The target was a NIPSNAP domain-containing protein from a Caldilineaceae bacterium.

Target sequence: MLVDRRILHIARDKMDEAVTILTQELARVSWQRPARVYRPAVAAFDQIIVEVEFENWEEMEGFWAGWNGAPETAEFWKMWAEVARPGGSRELWETTE

Starting nanobody, numbered sequentially along the chain: QVQLQESGGGLVQAGGSLRLSCAASGQTSSIFGMGWFRQAPGKEREFVALISWGDDRTYYADSVQGRFTISRDNAETTVYLQMNSLKPEDTAVYYCAAENRNGFFDRGEDRYWGQGTQVTVSS

In silico complex, binder last:
């Protein structure tokens, strides 16, 4: 399995709004695989982690291509711009199972 | 910023072979993998192959597994795609891609793209 982990930087005092926006987008998009959103408990401030699991590289690429191509994704980016800060990172992991 | 330059495309008969190359230049320290995508006329761009910088693990689309081989040259930040047993269905523009460690979830800028090179497989 591949785990696509995105570490997102959030504007000061926008965490609750950012979580709401992400949760709404996850509910809108029909996921074939588990997706998880993490907010800090005792961790770096003003960051969110989103993880999505995929069977393989081809599935992951097809999923993001489909999401990026959907007209509703433009609305997500408009809302996201109000709560995001520049930066962040992407990590791709393989499970050992 | 990273610039990607593809080469090696062309016309070949079915059953033949081609070798594509892609050289990366610029700020390449943020690249953690490189690969190939293709787009046939009237179709969406699709994944072909990728090689990881960390341990040189390779990943292939099912449609090319066993026929295509991706490799890299550590010294030059260059990847190659050896395409054997080519079929007319492999006809497409082939794009080099470099995976950006610092990609953002906003605006979908996860990677760098080349300009593409045409591969045409005649029957």
């Amino acid at each position: 399995m591949l785990v696509d982990r995105r570490i997102l930087h959030i504007a000061r005092d926008k965490m609750d709004e950012a979580v709401t926006i992400l949760t709404q987008e996850l509910a809108r998009v029909s996921w074939q695989r588990p997706a998880r959103v993490y907010r800090p408990a005792v961790a770096a401030f003003d960051q969110i982690i989103v993880e999505v699991e995929f069977e393989n590289w081809e599935e992951m690429e097809g999923f993001w291509a489909g999401w990026n191509g959907a007209p509703e994704t433009a609305e997500f980016w408009k809302m996201w711009a109000e709560v995001a800060r520049p930066g962040g990172s992407r990590e791709l992991w393989e499970t050992t199972e | 910023q990273v610039q990607l330059q593809e080469s090696g495309g062309g016309l070949v008969q079915a059953g033949g072979s081609l070798r594509l190359s892609c050289a990366a230049s610029g700020q390449t320290s943020s690249i953690f993998g490189m690969g190939w995508f293709r787009q046939a006329p009237g179709k969406e761009r699709e994944f072909v192959a990728l090689i990881s910088w960390g341990d040189d693990r390779t990943y292939y689309a099912d449609s090319v597994q066993g026929r295509f081989t991706i490799s890299r040259d550590n010294a030059e930040t260059t990847v190659y795609l050896q395409m054997n047993s080519l079929k007319p269905e492999d006809t497409a523009v082939y794009y080099c891609a470099a995976e950006n460690r610092n990609g953002f979830f906003d605006r979908g800028e996860d990677r760098y793209w080349g300009q593409g090179t045409q591969v045409t497989v005649s029957s």

All the structures and outcomes here came from computation, and none was measured.

The first step changed the binder's phenylalanine 105 to methionine, and predicted binding was essentially unchanged. In CDR3, the phenylalanine had rested against the target's Arg6, Leu8, Trp67, Phe76 and Trp77. Methionine kept only Arg6 and Trp67, and the binder's Phe104 lost touch with target Gly87. A flexible, greasy side chain was apparently an adequate substitute, but the starting design remained the running best.

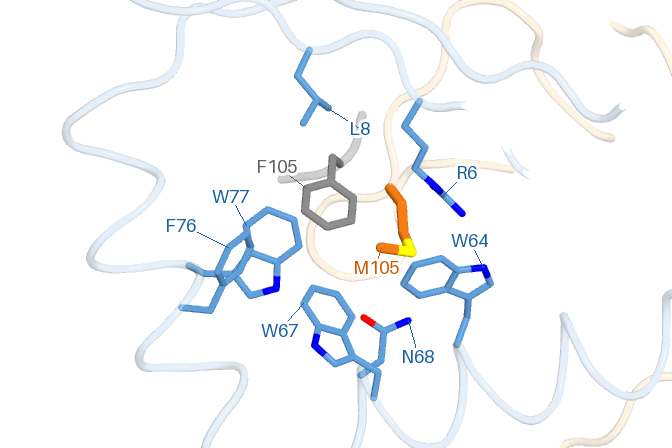
Phenylalanine 105 to methionine, with the old side chain in gray, the new one in orange, and target residues including Arg6, Trp67 and Trp77 in blue. Throughout, dashed lines are the polar contacts of just the one model drawn; only those that persist from model to model count as bonds in the text.

Next came two CDR3 replacements together, arginine 101 to glutamate and phenylalanine 105 to tyrosine. The pair scored about level with the running best. Position 101 only grazed the target's Ser89 and Arg90 with either charge, and tyrosine merely brushed target Trp77. The binder's Phe104 picked up target Leu8, while its Asp110 stopped packing against target Arg90. The contacts did not explain why these losses cost so little, and neither replacement was kept.

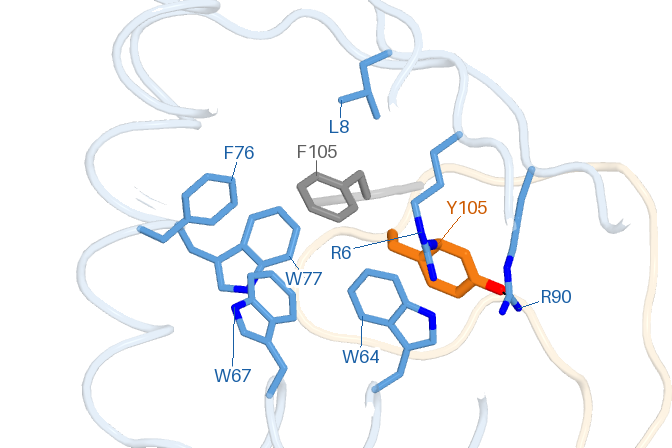
Phenylalanine 105 to tyrosine, among target residues including Leu8, Phe76, Trp77 and Arg90.

Changing arginine 101 to leucine on its own improved predicted binding. Where arginine had hardly reached the target, leucine made a backbone-to-backbone hydrogen bond with Arg90, on a target strand. Since the bond used main-chain atoms, the side chain probably helped indirectly, letting the loop settle against the strand without bringing positive charge near an arginine. This became the running best.

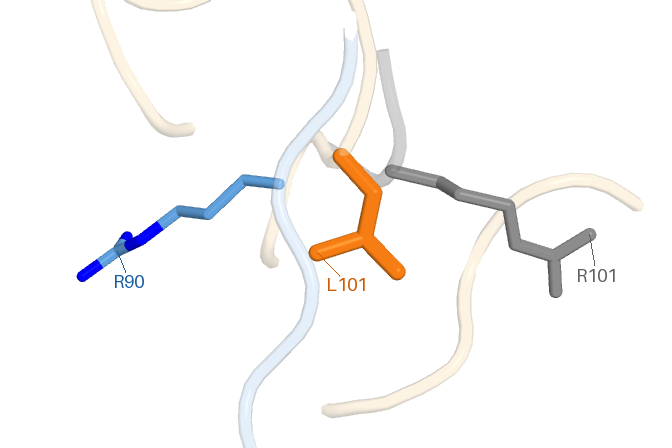
Arginine 101 to leucine, beside the target's Arg90.

In CDR2, leucine 50 to phenylalanine made no real difference to the prediction. Both side chains lay against Trp57, on a target helix. Leucine presumably supplied enough nonpolar surface already, so it stayed.

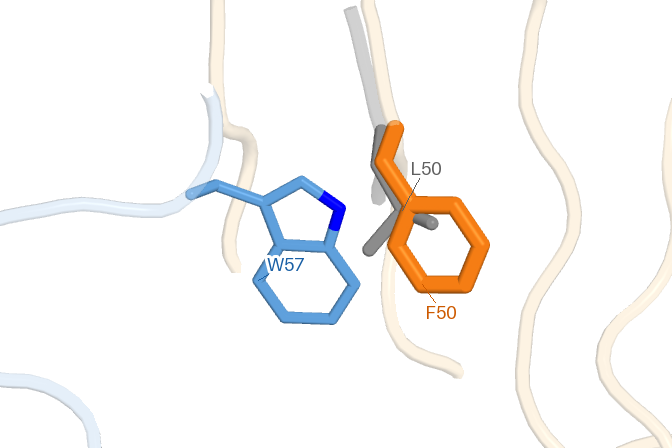
Leucine 50 to phenylalanine, beside the target's Trp57.

The following step combined phenylalanine 104 to glycine with arginine 107 to proline, and it came out ahead in the prediction. Neither old CDR3 residue had a stable contact in the running best. Now Gly104 hydrogen-bonded through its backbone to the target's Arg6, and Pro107 sat against the target's helical Trp64, Trp67 and Asn68. The neighbors gained too: binder Phe105 reached target Leu22 and Trp64, and binder Asp106 met target Trp77.

Glycine allows unusual backbone angles, while proline restricts them and offers a ring that suits tryptophan faces. Together they may have reshaped the loop to fit, though their shares could not be separated. Both were carried forward.

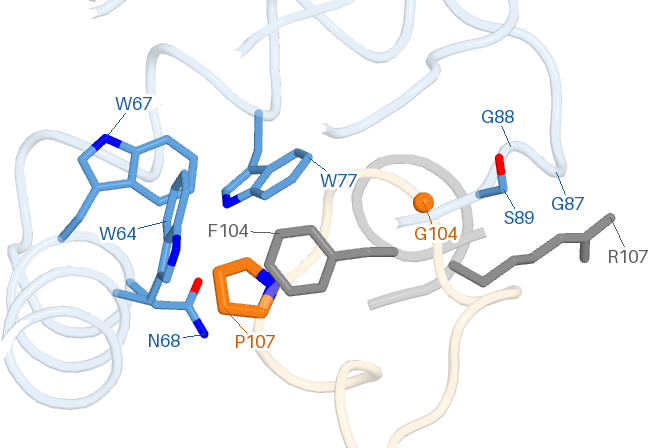
Phenylalanine 104 to glycine and arginine 107 to proline, with target residues including Trp64, Trp67, Asn68 and Trp77.

With leucine 101 to serine, the design scored below the running best. Serine preserved the backbone hydrogen bond to the target's Arg90, but leucine had by now also been packing against that residue, and this contact disappeared. The long stem of an arginine is a useful nonpolar surface, and serine was probably too small to cover it. Leucine was retained.

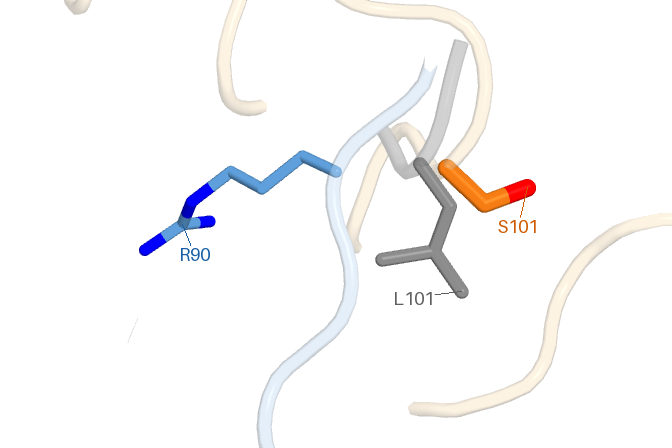
Leucine 101 to serine, next to the target's Arg90.

Back in CDR2, leucine 50 to isoleucine left predicted binding about where it was. Isoleucine leaned on the target's Trp57 just as leucine and phenylalanine had, suggesting that the exact shape of this hydrophobic side chain mattered little. The running best stood.

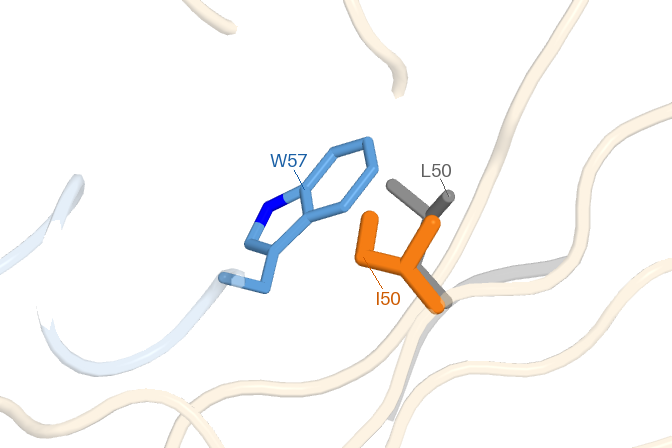
Leucine 50 to isoleucine, against the target's Trp57.

Then arginine 111 to tyrosine, in CDR3, scored above the running best. Arginine had formed a salt bridge with the target's Glu61, but had also sat close to the positive charge of target Arg90. Tyrosine packed against Glu61 and hydrogen-bonded to both it and target Trp57. Better packing and relief from repulsion seem to have outweighed the lost salt bridge, and the tyrosine design became the running best.

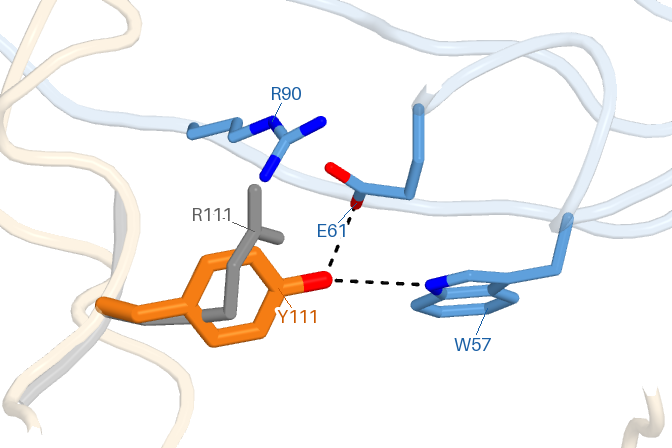
Arginine 111 to tyrosine, with the target's Trp57, Glu61 and Arg90.

Two CDR2 replacements followed, leucine 50 to alanine and tyrosine 59 to valine, and predicted binding was sharply reduced. Both original residues had packed against the target's Trp57, and the tyrosine had also touched and hydrogen-bonded to target Glu94. The variant could not be placed reliably on the target, so there were no new contacts to read. Shrinking both side chains plausibly left Trp57 uncovered, but either could have caused most of the drop. The pair was discarded.

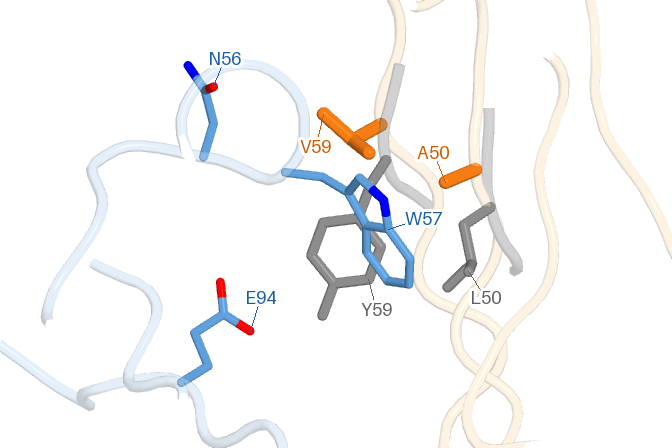
Leucine 50 to alanine and tyrosine 59 to valine, with the target's Asn56, Trp57 and Glu94.

Glutamate 99 to tyrosine, together with tyrosine 111 to arginine, came out behind in the prediction. In CDR3, Glu99 had formed a salt bridge with the target's Arg90 and touched target Leu92. The new Tyr99 took over the hydrogen bonds to target Trp57 and Glu61 and packed against Trp57, Arg90 and Leu92. Binder Arg111 regained its salt bridge to Glu61, and binder Pro107 reached target Trp77.

So a busy set of contacts was no guarantee. Losing the acid beside Arg90 may have hurt, but restoring arginine also undid an earlier gain and might alone have accounted for the decline. Neither replacement was kept.

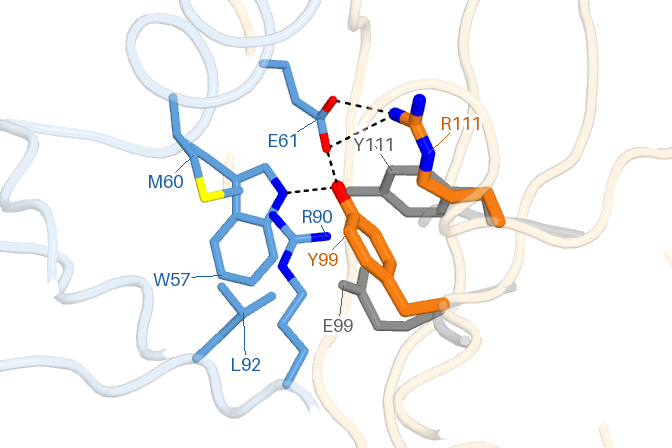
Glutamate 99 to tyrosine and tyrosine 111 to arginine, with target residues including Trp57, Glu61, Arg90 and Leu92.

Another CDR3 pair, leucine 101 to asparagine and aspartate 110 to tyrosine, scored far below the running best. Asparagine lost leucine's backbone bond and packing with the target's Arg90, and only skimmed the stretch from Gly88 to Arg90. Aspartate had made salt bridges to target Arg6 and Arg90, whereas tyrosine packed against and hydrogen-bonded to target Asn68 instead.

The disruption spread. Binder Glu99 lost its own salt bridge to Arg90, and binder Pro107 left target Trp64 and Trp67 for Trp77. The loop appeared to have lost its hold on the target's arginines, though neither replacement could be blamed alone, and both were dropped.

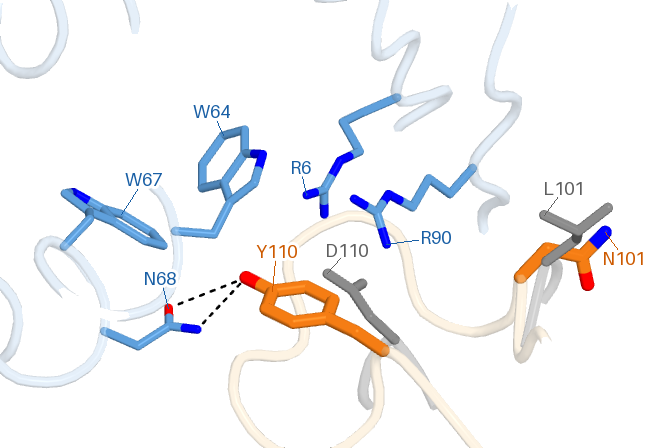
Leucine 101 to asparagine and aspartate 110 to tyrosine, with the target's Arg6, Trp64, Trp67, Asn68 and Arg90.

Taking tyrosine 111 to glycine put the design far behind in the prediction. Glycine had no side chain to reproduce tyrosine's contacts with the target's Trp57 and Glu61, and no trustworthy bound arrangement emerged. An empty space, a floppier loop or both could have been responsible. Tyrosine stayed.

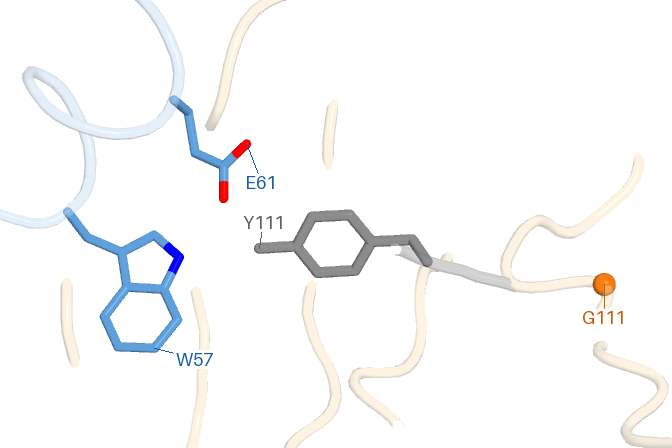
Tyrosine 111 to glycine, laid onto the earlier design's pose, with the target's Trp57 and Glu61.

For glycine 104 to glutamate with aspartate 106 to serine, predicted binding held roughly steady. Position 104 exchanged its backbone hydrogen bond to the target's Arg6 for one to the backbone of target Gly87. Serine gave up aspartate's contact with target Trp77, which binder Pro107 now touched, and binder Phe105 lost target Leu22. These trades may have balanced out, and glycine was evidently not indispensable at 104. The running best did not change.

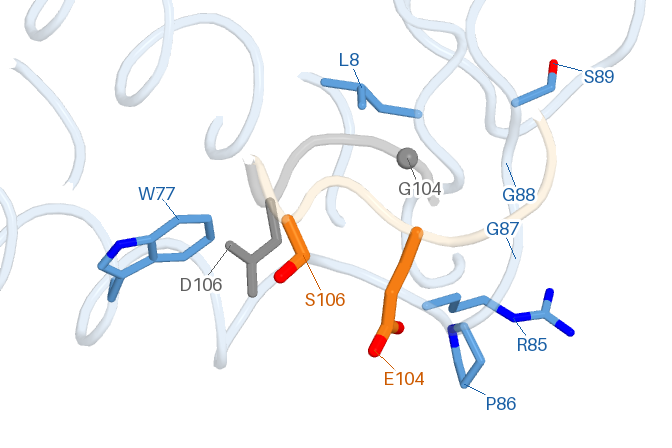
Glycine 104 to glutamate and aspartate 106 to serine, with target residues including Leu8, Trp77 and Gly87.

Tyrosine 59 to arginine, paired with phenylalanine 105 to tryptophan, reduced predicted binding. Arginine still lay against the target's Trp57, and made a salt bridge to target Glu94 in place of tyrosine's packing and hydrogen bond. Tryptophan occupied much the same pocket as phenylalanine, lined by target Leu8, Leu22, Trp64, Phe76, Trp77 and Trp80, gaining the target's Val50 but losing its Trp67. The larger ring may have fitted less comfortably, or the aromatic ring at 59 may have been missed. The contacts did not settle which, and both replacements were set aside.

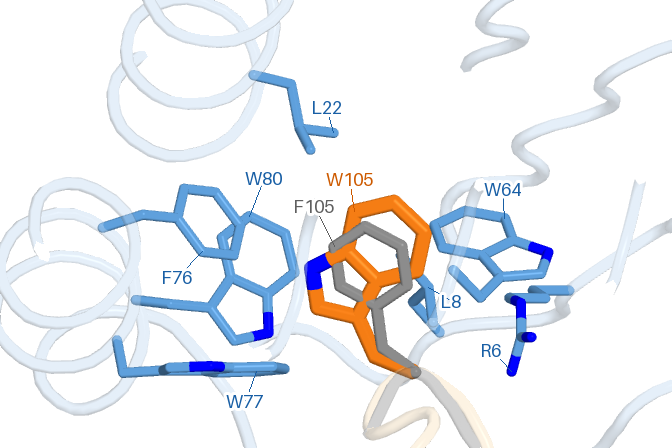
Phenylalanine 105 to tryptophan, among target residues including Leu8, Leu22, Trp64, Phe76, Trp77 and Trp80.

Tyrosine 111 to phenylalanine scored on a par with the running best. Removing the hydroxyl removed the hydrogen bonds to the target's Trp57 and Glu61, while the ring still packed against Glu61. Set beside arginine and glycine, this suggested that a bulky, uncharged ring mattered more than those bonds. With nothing gained, tyrosine was kept.

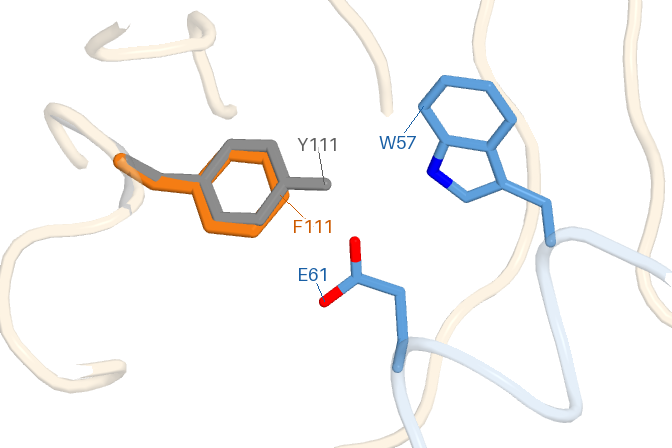
Tyrosine 111 to phenylalanine, near the target's Trp57 and Glu61.

Glycine 108 to asparagine, in CDR3, left the prediction much the same. Glycine had scarcely met the target's Asn68, and asparagine formed a hydrogen bond with it. Such a bond may do little more than replace one to water, and the replacement was not adopted.

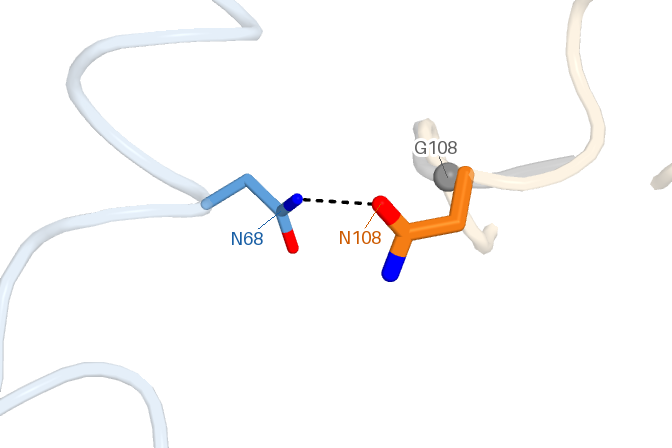
Glycine 108 to asparagine, beside the target's Asn68.

The best design overall carried four replacements, all in CDR3: arginine 101 to leucine, phenylalanine 104 to glycine, arginine 107 to proline and arginine 111 to tyrosine. It scored far above the starting nanobody, and its interface was modelled with confidence.

Final sequence: QVQLQESGGGLVQAGGSLRLSCAASGQTSSIFGMGWFRQAPGKEREFVALISWGDDRTYYADSVQGRFTISRDNAETTVYLQMNSLKPEDTAVYYCAAENLNGGFDPGEDYYWGQGTQVTVSS

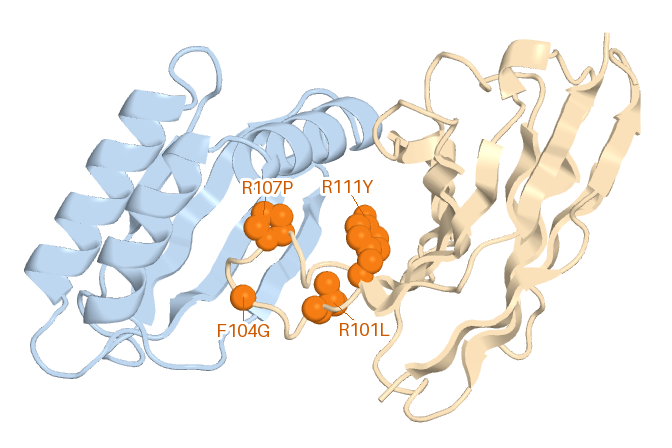
The whole final complex, with the target in pale blue, the binder in pale orange and the side chains that differ from the start as orange spheres.

So what did this target want? Around its Trp57, Glu58 and Glu61, the predictions favored broad hydrophobic and aromatic cover: an uncharged ring at binder position 111, a sizeable nonpolar residue at 50 and tyrosine at 59. The binder's framework Phe37 and Phe47 added to that cover, and its Arg57 paired with target Glu94, though these were never varied.

At the target's Arg6 and Arg90, the favored designs offered the binder's acidic Glu99 and Asp110, with Leu101 providing both packing and a backbone bond. In the tryptophan-rich pocket they placed Phe105, with Pro107 alongside in a loop carrying Gly104, although methionine and, in a paired step, tyrosine had been tolerated at 105 early on.

The predictions argued against arginine at 101 or 111, serine at 101, glycine at 111, and shrinking 50 and 59 together. Both designs that gave up Glu99 or Asp110 also fell behind, although each carried a second replacement. Above all, the predictions favored close packing and compatible charges over simply adding hydrogen bonds.